# Fitting a nanobody to a ricin B lectin domain

How does one binder satisfy a tryptophan ring, charges of both signs and polar backbone, all within a small patch? That is the problem posed by this Ricin B lectin domain-containing protein from Herbiconiux. All structures and binding outcomes here are computed, and none comes from an experiment.

Target sequence: MSQLTSLDRLPWRHGDRTHYEHGGQRYFLAASNGTTWVLGDGDTGRTLAILRVDENQGTQHWTLRGPAHDLSGESWLLLLAAV

Starting nanobody: QVQLVESGGGLVQAGGSLRLSCAVSGRTSSVKVTGWFRQAPGKEREFVAGIRRLGGATYVADSAKGRFTISRDNAKNSVYLQMDSLKPEDTALYYCAASTSNGVSDPPEPGDFDYWGQGTQVTVSS

In silico complex, binder last:
């Protein structure tokens, strides 16, 4: 199982999931579309949050939002690290 | 208004490696997907690998999975195809292509792409 810090890309195909561990917890990421990903609990399959990207004047802006998360920043990896 | 220049092709023995580069210039912010296609003589152009600009998500065709890796250097506006464990059947003209739309097919098809490079030849000898 890969650690979060070893991830270097997000999944493209909806049927492909990226699985990782962070802080003793198992997670997955699954593409919803070209700018949206589902962050899920790797053990239960429950959706934890939605990761989104948009672009404003050439700068990428990421959000990670769910019942327990309301994060934003310029690095998707840092947002996932704060889960 | 987008230009693509491939480099890095050549002759290599089976089991060897090559790294292809695609330099993207012009209105680079309009490019949403950059991909590699290849065409062997007598065959149709087929998708090899792609990378999305927003988020950097990647897709590698089943024939290349585990052997080829696509990556992007945003500072250089360049996309790379690392090809390892090359086989004679990988011999082809490799094209870099760019789409201005996030809505490409699954798998991406040539018709999804608006701009094309001239191609770089990869020849894998047995």
């Amino acid at each position: 199982m890969s650690q979060l810090t070893s991830l270097d890309r997000l999944p493209w195909r909806h049927g492909d999931r990226t699985h990782y561990e962070h802080g003793g917890q198992r997670y997955f990421l699954a593409a919803s579309n070209g700018t949206t990903w589902v962050l899920g609990d790797g053990d239960t399959g429950r959706t934890l949050a939605i990761l989104r990207v948009d672009e404003n004047q050439g700068t990428q802006h990421w959000t990670l939002r769910g019942p327990a998360h309301d994060l934003s920043g310029e690095s998707w990896l840092l947002l996932l690290a704060a889960v | 208004q987008v230009q693509l220049v491939e480099s890095g092709g050549g002759l290599v023995q089976a089991g060897g490696s090559l790294r292809l580069s695609c330099a993207v210039s012009g209105r680079t912010s309009s490019v949403k997907v950059t991909g590699w296609f290849r065409q062997a003589p007598g065959k149709e152009r087929e998708f090899v690998a792609g990378i999305r600009r927003l988020g950097g998500a990647t897709y590698v065709a089943d024939s290349a999975k585990g052997r080829f890796t696509i990556s992007r250097d945003n500072a250089k506006n360049s996309v790379y195809l690392q090809m390892d464990s090359l086989k004679p059947e990988d011999t082809a003209l490799y094209y870099c292509a760019a789409s201005t739309s996030n809505g490409v097919s699954d798998p991406p098809e040539p018709g999804d792409f608006d701009y094309w490079g001239q191609g770089t030849q990869v020849t894998v000898s047995s």

Numbering is sequential along each chain. Target residues are marked as such, and all others are the nanobody's.

At the start, V33, R52, A57, Y59 and V104 surround the target's W12. R53 pairs with target E55, and D106 with target R13. Each trial alters the running best, initially this design.

## I51V/Y59W

What happens when CDR2 takes a smaller aliphatic side chain and a larger ring? Affinity is expected to rise greatly, and this becomes the running best. Position 51 still only grazes target W12. W59 lies against target W12 and R13, giving up tyrosine's hydrogen bond to the latter, while L54 and A57 gain contacts. A better-seated loop is plausible, but neither replacement can be credited alone.

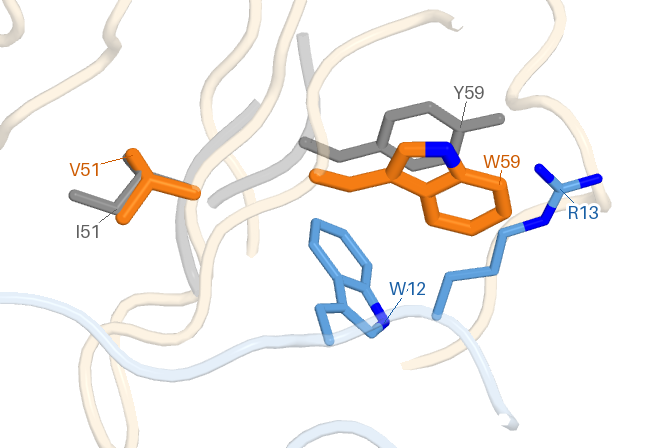
I51V/Y59W near target W12 and R13, with old side chains gray, new ones orange and target residues blue. These views use one predicted model apiece and draw its polar contacts as dashes; a bond that most other predictions lack is treated as absent in the text.

## A57L/W59Y

What about leucine at 57, with tyrosine back at 59? The pair is expected to reduce affinity sharply, and no reliable pose emerges. A57's methyl group rested against target W12 and G34, where leucine may not fit.

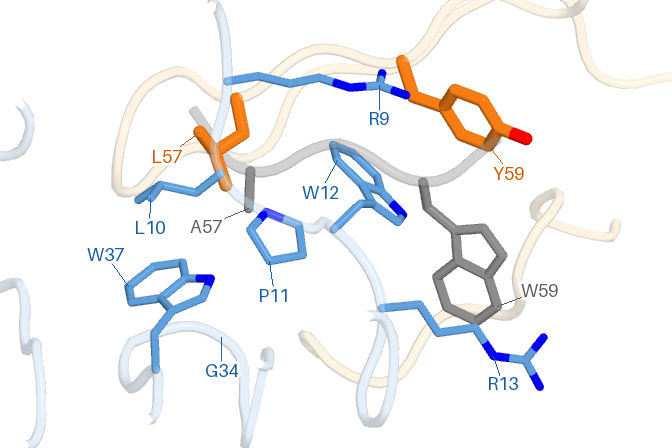
A57L/W59Y near target L10, W12, R13 and G34.

## R53Y/G55F

How does CDR2 respond to two added rings? A large drop in affinity is expected, with no dependable pose. Tyrosine cannot reproduce R53's salt bridge to target E55. G55, whose backbone bonded to target Q60, may leave no room for a ring.

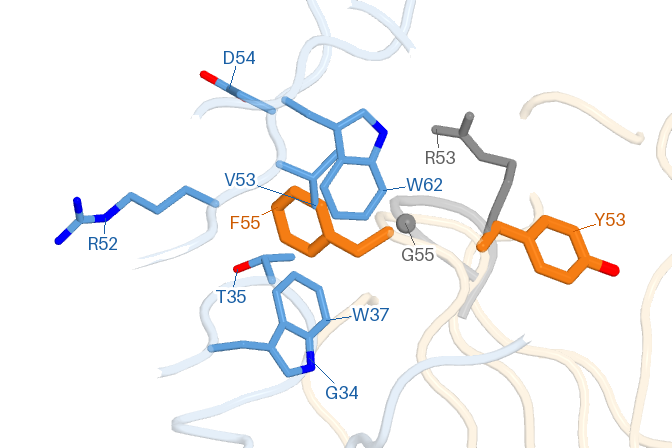
R53Y/G55F laid onto the earlier pose, near target G34, W37, V53 and W62.

## R53N/T58V

What if CDR2 gives up a charge and a hydroxyl? Affinity is expected to stay about the same, so the running best stands. N53 loses the salt bridge but keeps the backbone hydrogen bond to target Q60. Valine, shaped like threonine, preserves backbone bonds to target L10 and W12 and adds packing on target R9. Either the bridge matters little here or the packing offsets its loss.

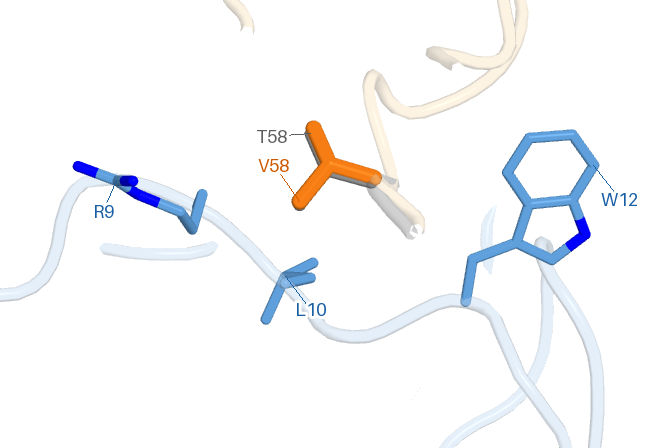
T58V near target R9, L10 and W12.

## V51I/D106Y

And isoleucine back at 51, with tyrosine in CDR3? This is expected to reduce affinity greatly, leaving the pose uncertain. Position 51 hardly touched the target, so the likelier cause is removing the carboxylate that paired with target R13.

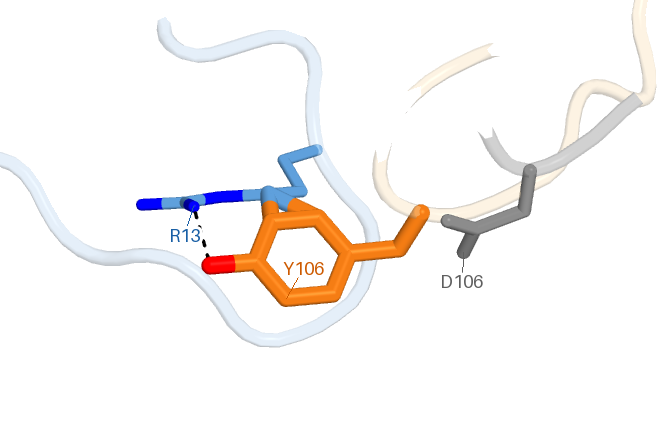
D106Y near target R13.

## R52Q/L54Y

What follows from glutamine at 52 and tyrosine at 54? Much lower affinity is expected, and no convincing pose forms. Glutamine may cover target W12 and G34 less well than the longer arginine. Tyrosine may crowd leucine's place by target T35, V53 and Q60.

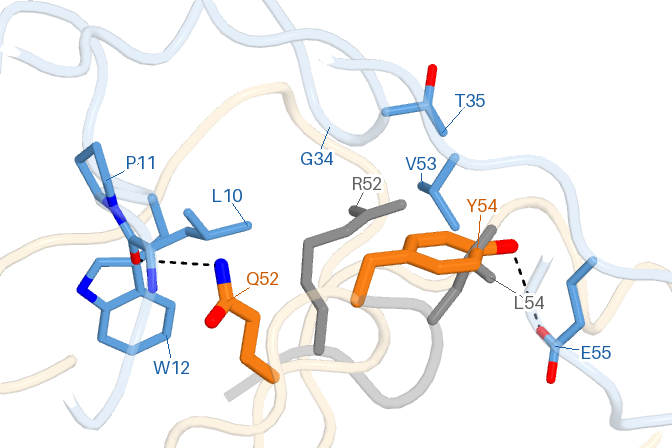
R52Q/L54Y near target W12, G34, T35 and V53.

## G50F/T58L

How do two larger hydrophobic residues fare in CDR2? They are expected to reduce affinity steeply, without a trustworthy pose. G50 only brushed target W12, but a ring there could displace its neighbours, including position 58 with its backbone bonds to target L10 and W12.

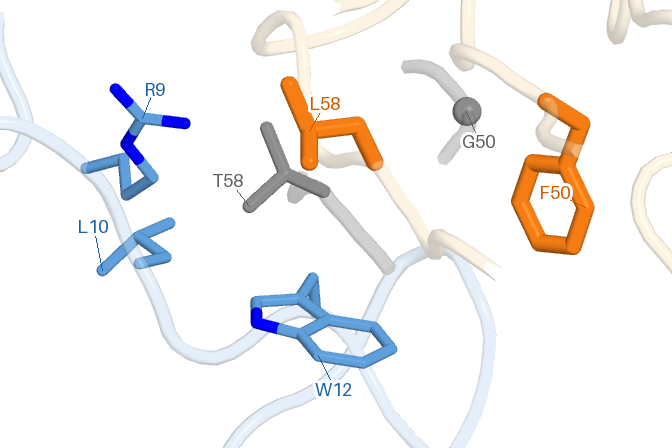
G50F/T58L near target R9, L10 and W12.

## W59Y/D106E

What do tyrosine at 59 and a longer acid at 106 do? The expected result is a large reduction in affinity. Y59 regains its hydrogen bond to target R13, but E106 forms no salt bridge, instead packing there and reaching the backbone of target H14. T58 also loses its backbone bonds. The acid's length may matter as well as its charge.

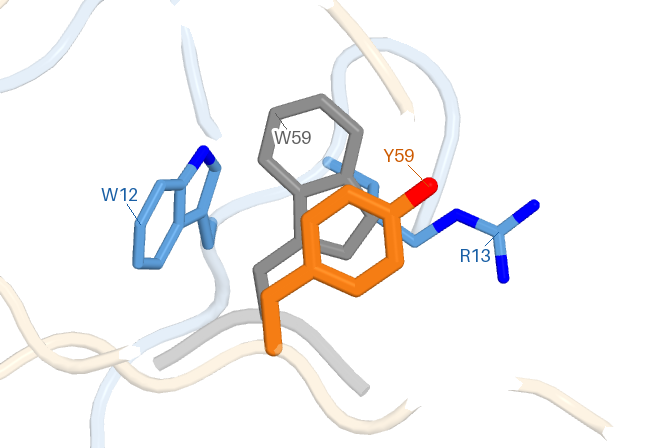
W59Y near target W12 and R13.

## G50F/G55F

What if two CDR2 glycines become phenylalanine? Affinity is expected to fall steeply, with no reliable pose. G50 lay near target W12, and G55 bonded to target Q60. Glycine permits tight turns and close approach, which rings may prevent.

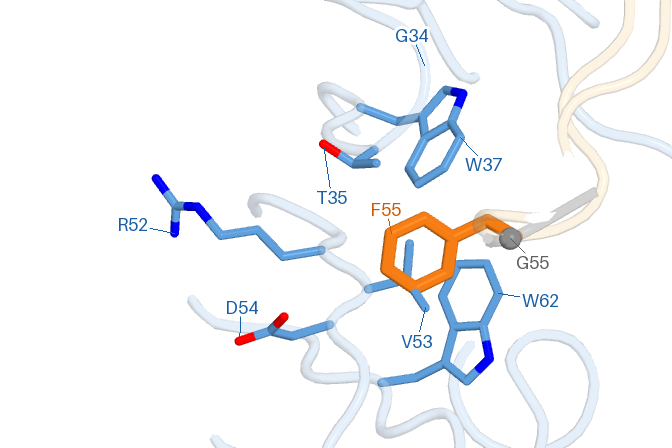
G55F laid onto the earlier pose, near target G34, W37, V53 and W62.

## L54N/T100L

What comes of an amide in CDR2 and a leucine in CDR3? The pair is expected to enhance affinity and is carried forward. Where leucine only packed, N54 hydrogen-bonds to target Q60 and the backbone of target G34, while still touching target V53.

R53 and G55 trade their bonds to target Q60 for bonds to the backbone of target G58 and L10, respectively, and K32 gains a salt bridge with target E55. Position 100 makes no lasting contact either way, so the new polar network is the likelier explanation.

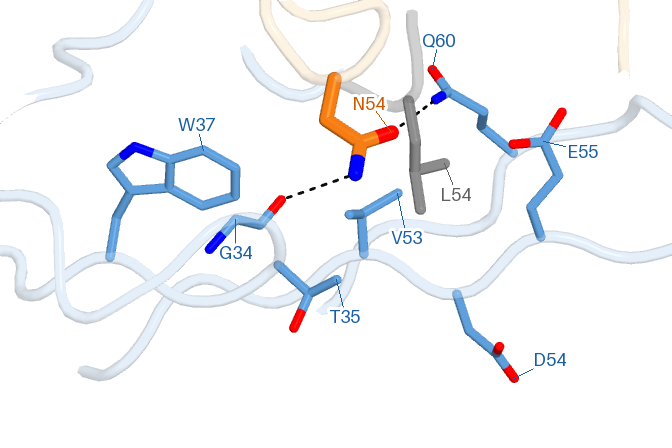
L54N near target G34, V53, E55 and Q60.

## R53K/N54S

How do lysine and serine serve in CDR2? They are expected to reduce affinity greatly, and the pose becomes uncertain. Lysine keeps the charge that faced target E55 but offers fewer hydrogen-bond donors. Serine may be too short to link target G34 and Q60.

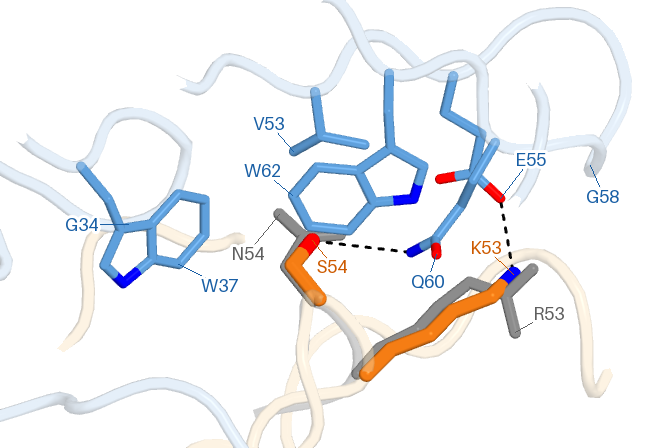
R53K/N54S near target G34, E55, G58 and Q60.

## V51I/N54L

What if positions 51 and 54 revert? A large loss of affinity is expected. I51 skims target W12 as valine did. L54 recovers its broad packing, but the amide's hydrogen bonds go, along with K32's salt bridge and the newer bonds of R53 and G55. This suggests that polar pairing outweighs nonpolar coverage at 54, although I51 may contribute.

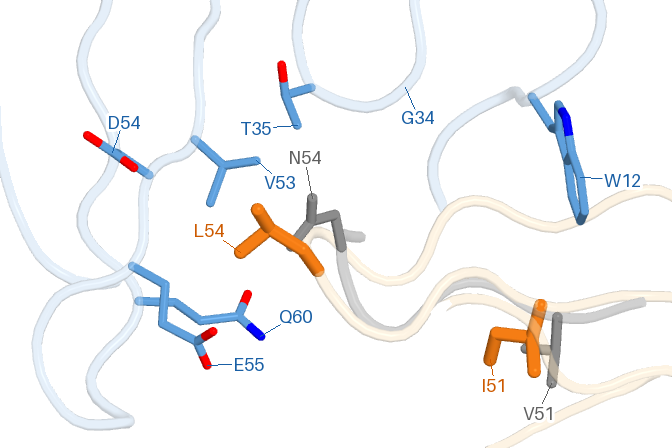
V51I/N54L near target W12, G34, V53 and Q60.

## V51Y/T58E

What about a ring at 51 and an acid at 58? Affinity is expected to drop sharply, with no credible pose. T58 now hydrogen-bonds to target R9, which glutamate could in principle pair with. Its greater length, or tyrosine's bulk near target W12, may disturb the loop.

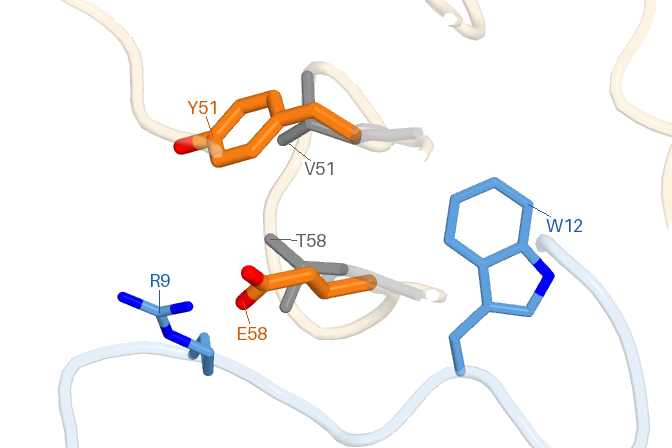
V51Y/T58E laid onto the earlier pose, near target R9 and W12.

## W59Y/G103D

How does tyrosine at 59 fare alongside aspartate in CDR3? Enhanced affinity is expected, making this the running best. Y59 packs on target W12 and R13 and restores the hydrogen bond to the latter. Neither G103 nor D103 holds a steady contact, so the contacts reveal no role for that replacement. Tyrosine's earlier setbacks may therefore have come from the accompanying replacements.

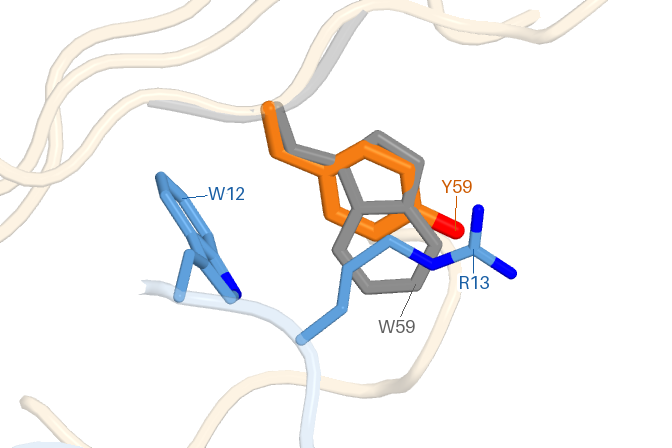
W59Y near target W12 and R13.

## R52A/N54L

What happens with alanine at 52 and leucine at 54? The combination is expected to reduce affinity heavily, and no dependable pose remains. Alanine probably uncovers target W12, while leucine cannot make the amide's bonds to target G34 and Q60.

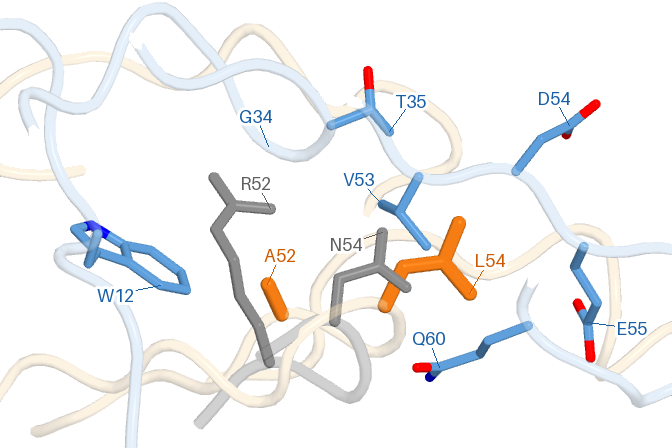
R52A/N54L near target W12, G34 and Q60.

## S29R/N54S

And arginine in CDR1, with serine at 54? Much weaker affinity is expected. R29 packs on target G58, which S29 only brushed. S54, however, loses asparagine's hydrogen bonds and merely skirts target G34, V53 and Q60. Polarity without reach seems insufficient.

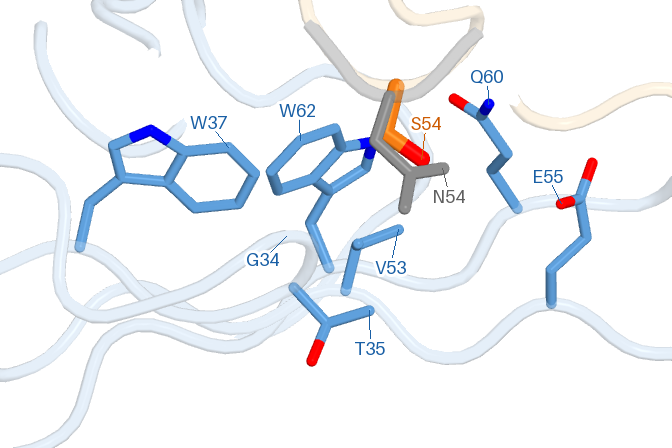
N54S near target G34, V53 and Q60.

## R52G/T58I

What do glycine at 52 and isoleucine at 58 bring? They are expected to reduce affinity greatly, with no reliable pose. Glycine removes the side chain lying on target W12 and G34, and isoleucine lacks a hydroxyl for target R9. Since valine was tolerated at 58 earlier, losing R52 seems the likelier cause.

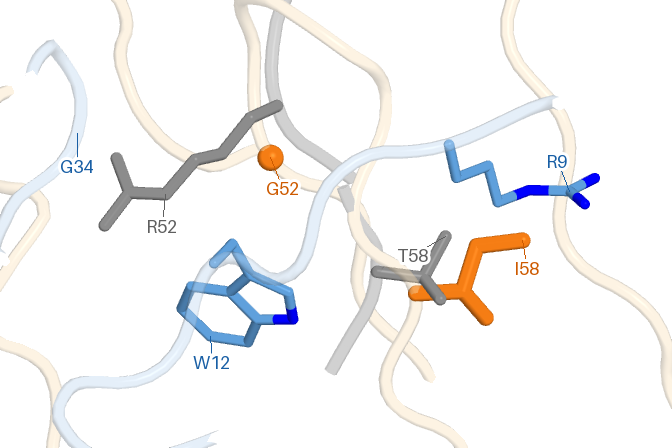
R52G/T58I near target R9, W12 and G34.

## S29T/Y59G

What if position 29 gains a methyl group and 59 loses its side chain? Affinity is expected to fall considerably. T29 stays as marginal as serine. G59 hardly reaches target W12 and loses target R13, as does the framework's D62, which had formed a salt bridge. The missing ring is the probable cause.

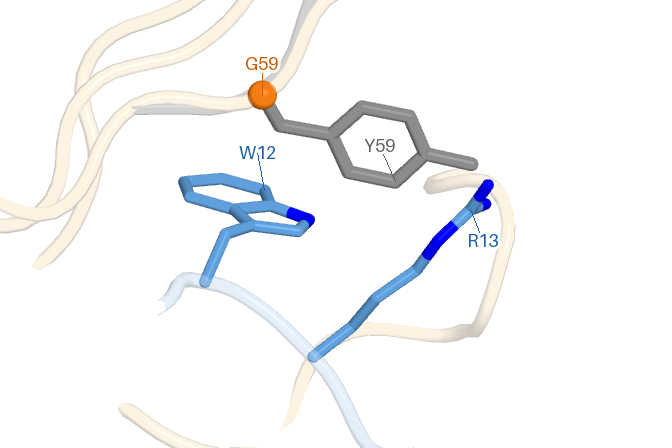
S29T/Y59G, showing Y59G near target W12 and R13.

## What this target wants

The overall best carries I51V/L54N/T100L/G103D and is expected to bind far more strongly than the start, with a confidently modelled interface.

Final nanobody: QVQLVESGGGLVQAGGSLRLSCAVSGRTSSVKVTGWFRQAPGKEREFVAGVRRNGGATYVADSAKGRFTISRDNAKNSVYLQMDSLKPEDTALYYCAASLSNDVSDPPEPGDFDYWGQGTQVTVSS

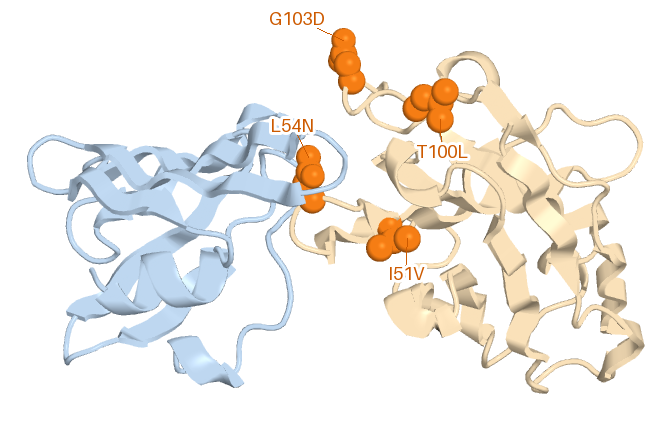
The final complex, with the target pale blue, the binder pale orange and changed side chains as orange spheres.

The predictions favor an interface led by CDR2. Around target W12, they favor a long arginine at 52, a small alanine at 57 and a ring at 59, either tyrosine or tryptophan, supported by V33 and P108. Target R13 is best met by aspartate at 106, helped by D62 and Y59's hydroxyl. Asparagine at 54 links target G34 and Q60, while K32 and R53 face target E55, though R53's charge appears negotiable.

The predictions also favor glycine at 50 and 55, valine at 51, and threonine or valine at 58. They argue against crowding CDR2, shortening 52, stripping the ring from 59, putting serine or leucine at 54, or lengthening the acid at 106. Because replacements came in pairs, each of these preferences remains an inference.